# Substitutions in an antibody Fv modelled against glycine cleavage system H protein

The target is the glycine cleavage system H protein of Rhizobium etli, a member of a family of lipoyl carrier proteins. The site combines a short helix, neighbouring strands and a protruding loop, mixing hydrophobic and charged side chains.

Target sequence: MLKFTAEHEWLELDGDVATVGITTYAVEQLGDLVFVELPEVGKSFSKNDDAATVESVKAASEVYCPLDGEITAVNDAIVADPSLINSDPQGAGWFFKLKLKNRADADGLLDEAAYKELIA

Starting Fv: VH: QVQLQESGPGLVKPSETLSLTCTVSGGSVSSDSWSWIRQPPGKGLEWIGYIFRGRITNYNPSLKSRVTISVDTAKNQFSLNLNSVTAADTAVYYCARLGLFYDRKRGGGWAMDVWGQGTPVTVSS VL: DIVMTQSPLSLPVTPGEPASMSCRSSQSALLVFGIILLDWYLQKPGQSPQLLIYLASNRYSGVSDRFSGSGSGTNFTLKISRVEAEDVGVYYCMQDHDDTYTFGPGTKVDIK

Predicted complex (target, then binder):
């Protein structure tokens, strides 16, 4: 199940674990990415805490934690090669996996139609 | 705290290569981004180029064919080479750090927050 | 291609009075997420430049709250609410466009 935030994060839900990244729209706005900093596995975050950073040569953006939870995995491939985010932002360009504190919190996030309307 | 110091020859002959080094203290040359800037006598500032996180270079289009910026991680330095100099290249040369700054919104950008003292270079026979 | 202009080029000031200067760019400095890639630098006599304002309106650490930056797009203003003798120097705006930096020509601030 695919959900979105107004802060341009996407979530792919599998039970109470969410895979999180930044949307194609956000990537297009930032341009070619050259640096990524990811959170530590095991760290807990609240919704809208700063969880990661991405940088291009012209700008940087924070990636917010979209819901309360604990980091269970990070994508080392995008640290080694940030351009994977440009080529496949909502697939191989994932950032981290989040064990949700309360799965029902995801029901309040945007579906794809609502997100497309937000960025129109 | 990051500190920067330029070094190199103060006099360079026309047609030769100007080589300058910036020594970085209190930080890592490979983890930050770095810029060279110059100022001809009595004139304004002119950006020469930067090296982003020790890897990616961009240069002023007017100088691009003659300029190379590089890092030496073992010495914690970054360097400027300017080929085929003329009297027009006479200036004070500055090195600077590109620091990352965020505003109140989610976005951030780069600004030159730490500068060296500058080193004067004269191109003359 | 980018042309940066600053006005006035020379700004005589009286201590205690306000001062204002402008920067204009031929290309918008506005980037995504409301990021404005325009900075202001001050070069005091005999010194290296120092960062004053970043991202159009943000004071760098240690910069007096007498300084304020504003503007968006192509027109930017730097104001000093009450000029002091230590404010003498040349004020440069700088824009990042197409991954290159361009400085304006500077506004020289001097005491009358």
């Amino acid at each position: 199940m695919l959900k979105f935030t107004a802060e341009h994060e996407w979530l792919e839900l599998d039970g109470d674990v969410a895979t999180v990244g930044i949307t194609t729209y956000a990537v297009e706005q930032l341009g070619d990415l050259v640096f990524v900093e990811l959170p530590e596995v095991g760290k807990s975050f609240s919704k809208n805490d700063d969880a990661a950073t991405v940088e291009s040569v012209k700008a940087a953006s924070e990636v917010y934690c979209p819901l309360d939870g604990e980091i269970t995995a990070v994508n080392d491939a995008i640290v080694a090669d940030p351009s994977l985010i440009n080529s496949d932002p909502q697939g191989a360009g994932w950032f981290f996996k989040l064990k949700l504190k309360n799965r029902a919190d995801a029901d309040g996030l945007l579906d794809e139609a609502a997100y497309k309307e937000l960025i129109a | 705290q990051v500190q920067l110091q330029e070094s190199g020859p103060g006099l360079v002959k026309p047609s030769e290569t100007l080589s300058l080094t910036c020594t970085v203290s209190g930080g890592s040359v490979s983890s930050d981004s770095w810029s060279w800037i110059r100022q001809p006598p009595g004139k304004g500032l002119e950006w020469i180029g930067y090296i982003f996180r020790g890897r990616i270079t961009n240069y002023n289009p007017s100088l691009k064919s003659r300029v190379t910026i590089s890092v030496d991680t073992a010495k914690n330095q970054f360097s400027l080479n300017l080929n085929s100099v003329t009297a027009a290249d006479t200036a004070v040369y500055y090195c600077a750090r590109l620091g990352l700054f965020y505003d109140r919104k989610r976005g951030g950008g780069w600004a030159m927050d730490v500068w060296g003292q500058g080193t004067p270079v004269t191109v003359s026979s | 291609d980018i042309v940066m202009t600053q006005s006035p080029l020379s700004l005589p000031v009286t201590p205690g009075e306000p001062a204002s200067m402008s920067c204009r760019s031929s290309q918008s400095a506005l980037l995504v997420f409301g990021i404005i890639l325009l900075d202001w630098y001050l070069q005091k006599p005999g010194q290296s430049p120092q960062l004053l304002i970043y991202l159009a309106s943000n004071r760098y650490s240690g910069v007096s709250d007498r300084f304020s930056g504003s503007g968006s797009g192509t027109n930017f203003t730097l104001k000093i609410s009450r000029v002091e003798a230590e404010d003498v120097g040349v004020y440069y705006c700088m824009q990042d466009h197409d991954d290159t930096y361009t400085f304006g020509p500077g506004t020289k601030v001097d005491i009358k």

Residues are numbered sequentially along each chain, rather than by an antibody scheme. All structures, and every gain, loss or neutral effect described here, are estimated by computation rather than measured. Each mutant is made from, and compared with, the best design so far.

## Heavy Gly108Asp

Heavy Gly108Asp is less likely to bind, by the model. The glycine, in CDR-H3, forms a backbone-to-backbone hydrogen bond with target Ala60, whereas the mutant cannot be placed reliably. A carboxylate may be unwelcome so near target Glu62.

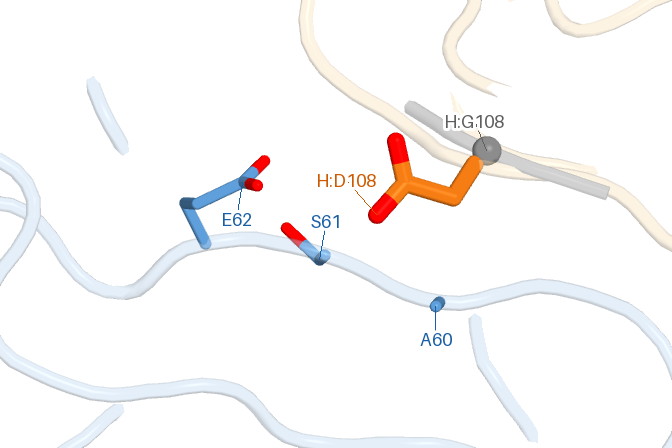
Heavy Gly108Asp beside target Ala60, Ser61 and Glu62, with the old side chain gray, the new one orange and target residues blue. Only one of the repeated predictions is pictured each time, with dashes for its possible hydrogen bonds; the description keeps to bonds found in a majority of the models.

## Heavy Arg106His

Heavy Arg106His makes no appreciable difference in silico. This CDR-H3 arginine forms a salt bridge with target Glu9 and hydrogen bonds to Ser61 and the backbones of Glu7 and Glu62. The shorter histidine holds no lasting contact. New interactions may compensate: heavy Tyr50 meets target Val57, and light Asp99 pairs with target Lys58.

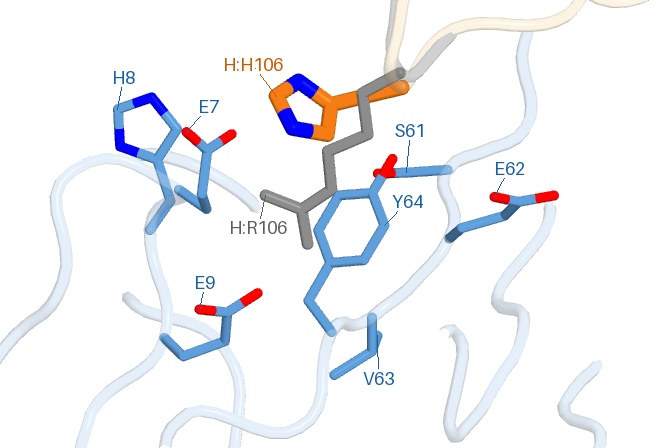
Heavy Arg106His with target Glu7, Glu9, Ser61 and Glu62.

## Heavy Phe52Ser

Heavy Phe52Ser gives a predicted loss. The CDR-H2 ring rests against target Val34 and Val57, and with serine the model finds no dependable binding mode. A small polar side chain probably cannot cover this hydrophobic pair.

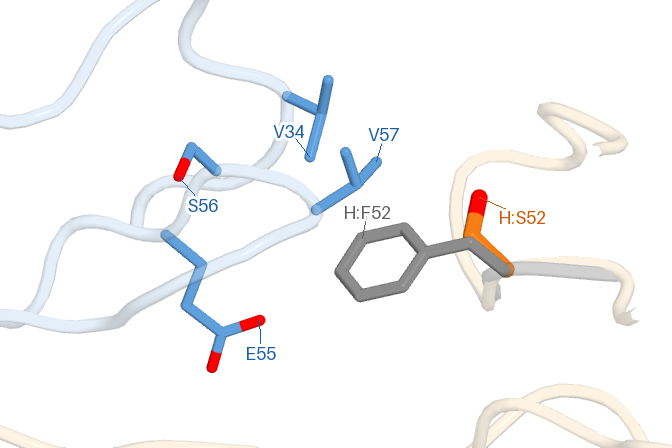
Heavy Phe52Ser, laid onto the earlier design's pose, with target Val34 and Val57.

## Heavy Tyr102Phe

Heavy Tyr102Phe leaves predicted binding essentially unchanged. In CDR-H3, tyrosine lies against target Ala60 and Glu62, while phenylalanine keeps only Ala60. The hydroxyl therefore seems dispensable.

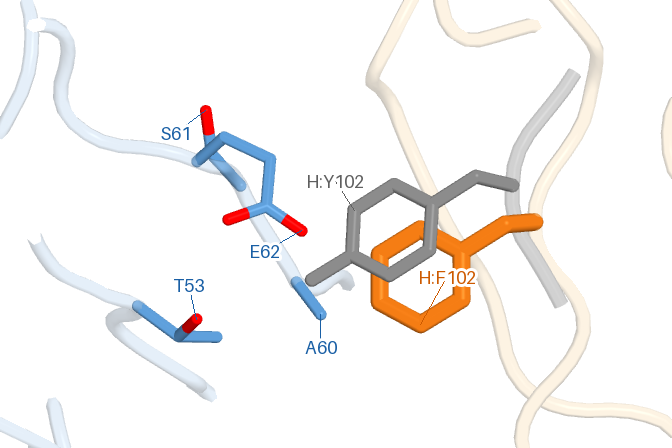
Heavy Tyr102Phe near target Ala60 and Glu62.

## Heavy Tyr102Leu

Heavy Tyr102Leu performs on a par with the best design so far in silico. Leucine also keeps target Ala60 and gives up Glu62, while heavy Arg104 gains a salt bridge to target Asp50 and a hydrogen bond to the Asn48 backbone. Position 102 apparently needs no aromatic ring.

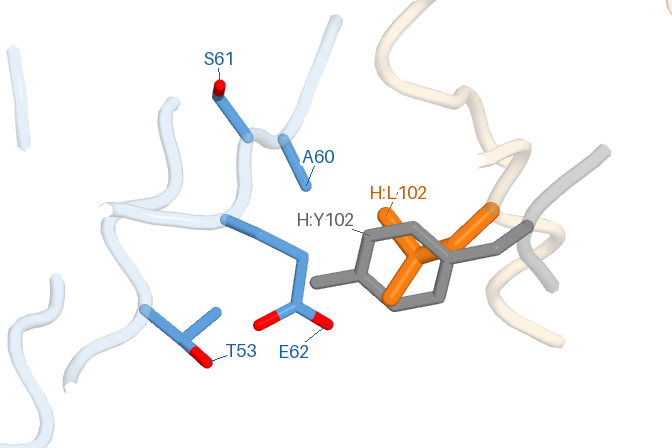
Heavy Tyr102Leu near target Ala60 and Glu62.

## Heavy Leu100Val

The predicted effect of heavy Leu100Val is neutral. This CDR-H3 leucine sits against target Ala60, which the shorter valine only grazes. Light Asp99 also replaces light Leu31 against target Lys58. Close contact with Ala60 from here seems to contribute little.

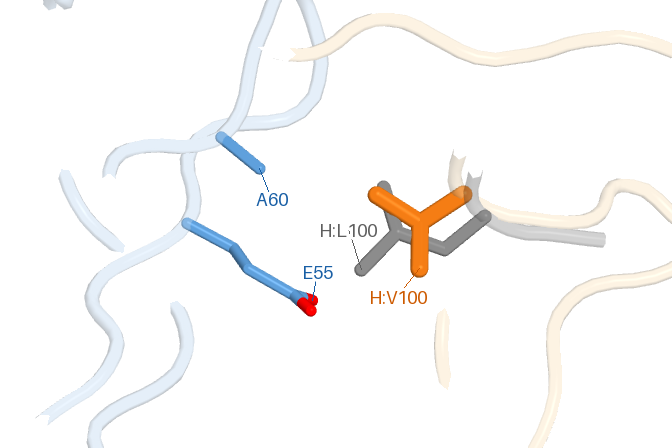
Heavy Leu100Val with target Glu55 and Ala60.

## Heavy Leu100Trp

Heavy Leu100Trp underperforms in silico. Leucine's contact with target Ala60 gives way to an uncertain complex. Since valine is tolerated, the likely problem is too little room for an indole.

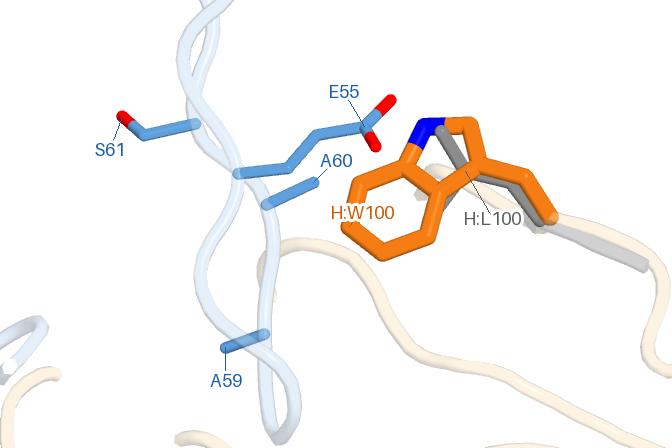
Heavy Leu100Trp, laid onto the earlier design's pose, near target Glu55, Ala59 and Ala60.

## Heavy Gly108Leu

Heavy Gly108Leu is about as likely to bind as its parent, by the model. The backbone bond to target Ala60 disappears, and leucine merely brushes target Lys58 and Ala59. Heavy Tyr102, light Leu31 and light Val32 lose contacts, but heavy Lys105 gains a salt bridge and backbone hydrogen bond to target Glu7. Bulk can evidently be accommodated by rearrangement, suggesting that aspartate's drawback is its charge.

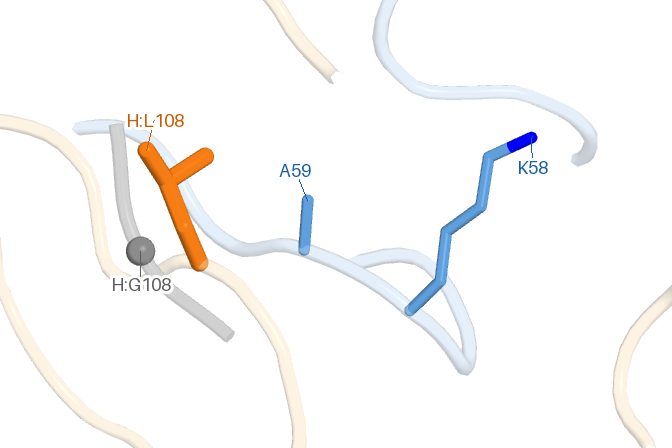
Heavy Gly108Leu, with the old binder laid onto the new pose, near target Lys58 and Ala59.

## Heavy Phe52Pro

Heavy Phe52Pro produces a large predicted loss. The ring covering target Val34 and Val57 is gone, and no trustworthy pose remains. Proline may additionally distort CDR-H2. The starting Fv is still the best design so far.

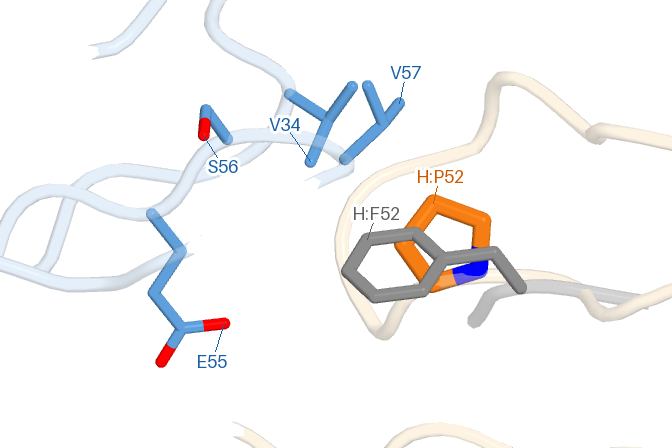
Heavy Phe52Pro near target Val34 and Val57.

## Light Asp96Leu

Light Asp96Leu is expected to be a stronger binder. The CDR-L3 aspartate hardly reaches target Val57 and Lys58, whereas leucine settles against Lys58, plausibly along its aliphatic stem. Heavy Trp110 gains a hydrogen bond to the target Ser56 backbone, and heavy Arg106 a salt bridge to target Glu7. Light Leu31 shifts from target Lys58 to Gln29, and light Asp99 leaves target Val57. The substitution is carried forward.

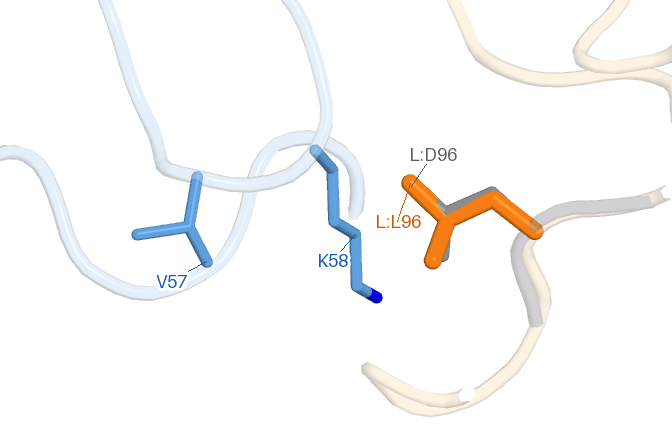
Light Asp96Leu, with the old binder laid onto the new pose, beside target Val57 and Lys58.

## Heavy Ile56Val

Heavy Ile56Val is expected to be a weaker binder. Both side chains contact target Val57 from CDR-H2, so the local contacts do not explain the result. Farther away, heavy Arg106 loses its salt bridge to target Glu7 and light Phe33 leaves target Ala26, although light Leu31 regains target Lys58.

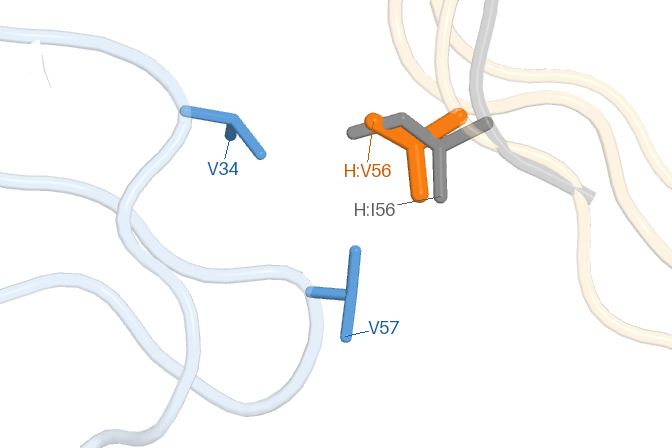
Heavy Ile56Val with target Val34 and Val57.

## Light Phe33Trp

Light Phe33Trp outperforms the best design so far in silico. The CDR-L1 phenylalanine nestles among target His8, Ala26, Leu30 and Ser61. Tryptophan keeps these partners, reaches target Val54 and hydrogen bonds to the target Glu7 backbone, while light Val32 gains a backbone hydrogen bond to target Gln29. The indole probably fills the pocket better and supplies a donor that phenylalanine lacks. It is retained alongside light Leu96.

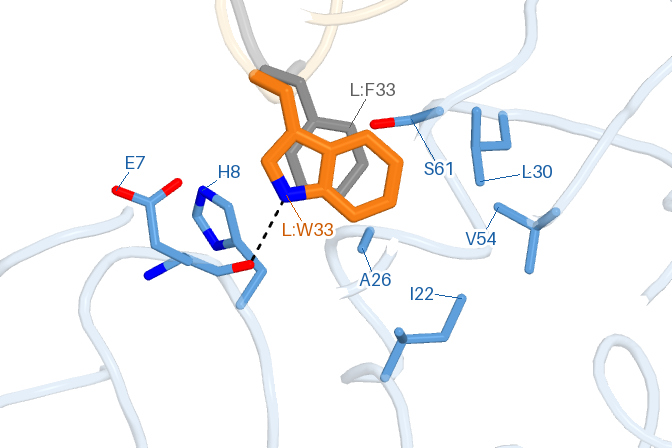
Light Phe33Trp among target Glu7, His8, Ala26, Leu30, Val54 and Ser61.

## Light Leu30Gly

Light Leu30Gly is far less likely to bind, by the model. The leucine only skims target Gln29, and glycine makes no stable contact. Heavy Tyr102 gains target Glu62, but light Val32 loses target Ala26 and its bond to Gln29, and light Ile35 loses target Ala59. Leucine thus seems to support the shape of CDR-L1, which a flexible glycine would loosen.

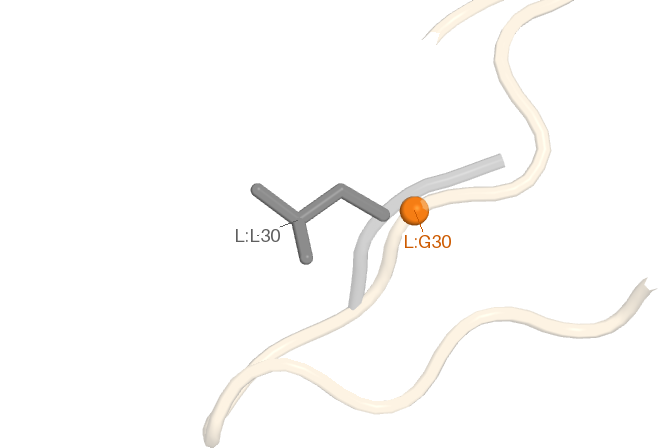
Light Leu30Gly, with no target residue close enough to be drawn.

## Heavy Phe52Val

Heavy Phe52Val underperforms in silico. Valine still meets target Val34 and Val57, and heavy Leu100 gains contact with target Glu55, so no partner is lost. Taken with serine and proline, the result suggests that this patch needs the broad surface of phenylalanine.

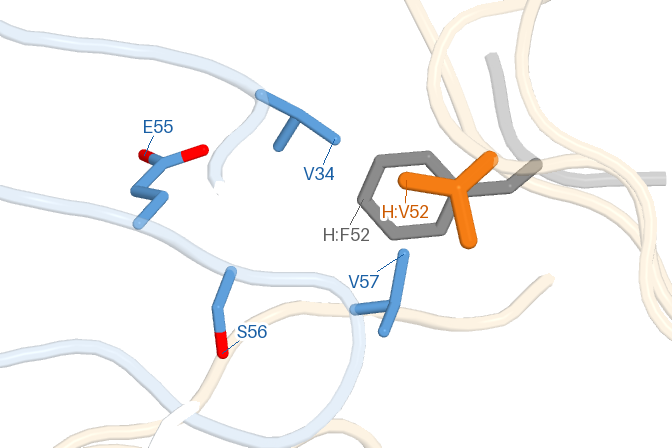
Heavy Phe52Val against target Val34 and Val57.

## Heavy Tyr50Val

The outcome of heavy Tyr50Val is a predicted loss. This CDR-H2 tyrosine lies at the fringe of target Val57, and valine has no persistent partner. Heavy Phe52, heavy Trp110 and light Val32 lose target Val34, Glu55 and Ala26, respectively. New contacts elsewhere, including a hydrogen bond from heavy Arg106 to target Tyr64, do not compensate. The tyrosine may brace neighbouring side chains.

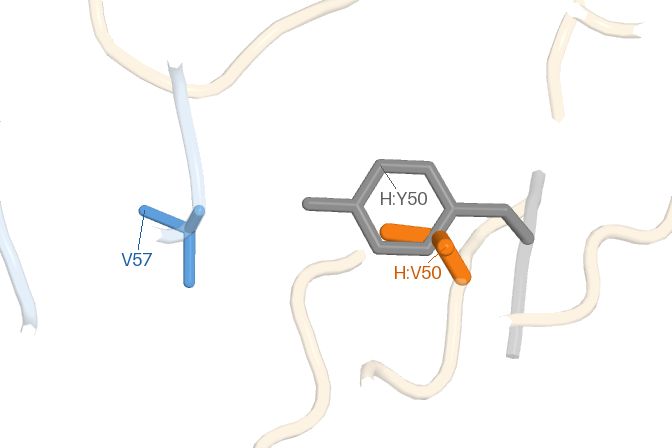
Heavy Tyr50Val near target Val57.

## Heavy Trp110Tyr

Heavy Trp110Tyr brings a predicted gain. The CDR-H3 tryptophan lies against target Glu55 and Lys58 and hydrogen bonds to the Ser56 backbone. Tyrosine preserves that bond and the Lys58 contact, hydrogen bonds to Glu55 and adds contact with Val57. Light Asp99 also forms a salt bridge with target Lys58. A slimmer ring tipped with a hydroxyl appears to suit this partly polar loop, and the substitution is kept.

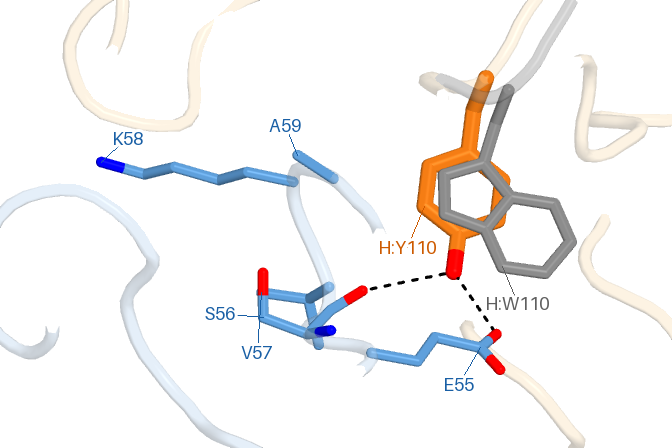
Heavy Trp110Tyr with target Glu55, Ser56, Val57 and Lys58.

## Light Asp96Leu + light Phe33Trp + heavy Trp110Tyr

The best design overall combines these substitutions. It far outperforms the starting Fv in silico, and its interface is modelled with confidence.

Final Fv: VH: QVQLQESGPGLVKPSETLSLTCTVSGGSVSSDSWSWIRQPPGKGLEWIGYIFRGRITNYNPSLKSRVTISVDTAKNQFSLNLNSVTAADTAVYYCARLGLFYDRKRGGGYAMDVWGQGTPVTVSS VL: DIVMTQSPLSLPVTPGEPASMSCRSSQSALLVWGIILLDWYLQKPGQSPQLLIYLASNRYSGVSDRFSGSGSGTNFTLKISRVEAEDVGVYYCMQLHDDTYTFGPGTKVDIK

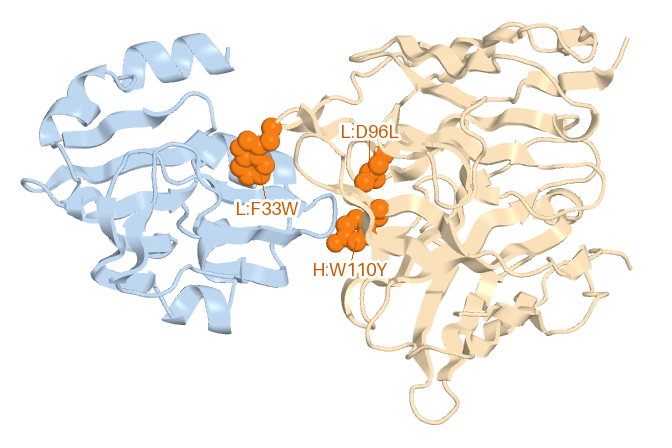
The final complex, with the target pale blue, the binder pale orange and side chains that differ from the start as orange spheres.

## What the target wants from a binder

The predictions favor a large aromatic hydrogen-bond donor at light 33, where tryptophan finally contacts target Ile22, Leu30, Val54 and Ser61 and bonds to the Glu7 backbone. Around the target loop, they favor tyrosine at heavy 110 for Glu55 and Ser56, and nonpolar leucine at light 96 against Lys58, whose charge is met by light Asp99. Target Val34 and Val57 are best covered by phenylalanine at heavy 52, with isoleucine at heavy 56 beside Val57.

Heavy 102 and 106 tolerate the replacements tried, despite the arginine's extensive bonding. The predictions argue against aspartate at heavy 108, tryptophan at heavy 100 and smaller side chains at heavy 52 or 56. They also discourage trimming light Leu30 or heavy Tyr50, which scarcely contact the target but appear to position the residues that do.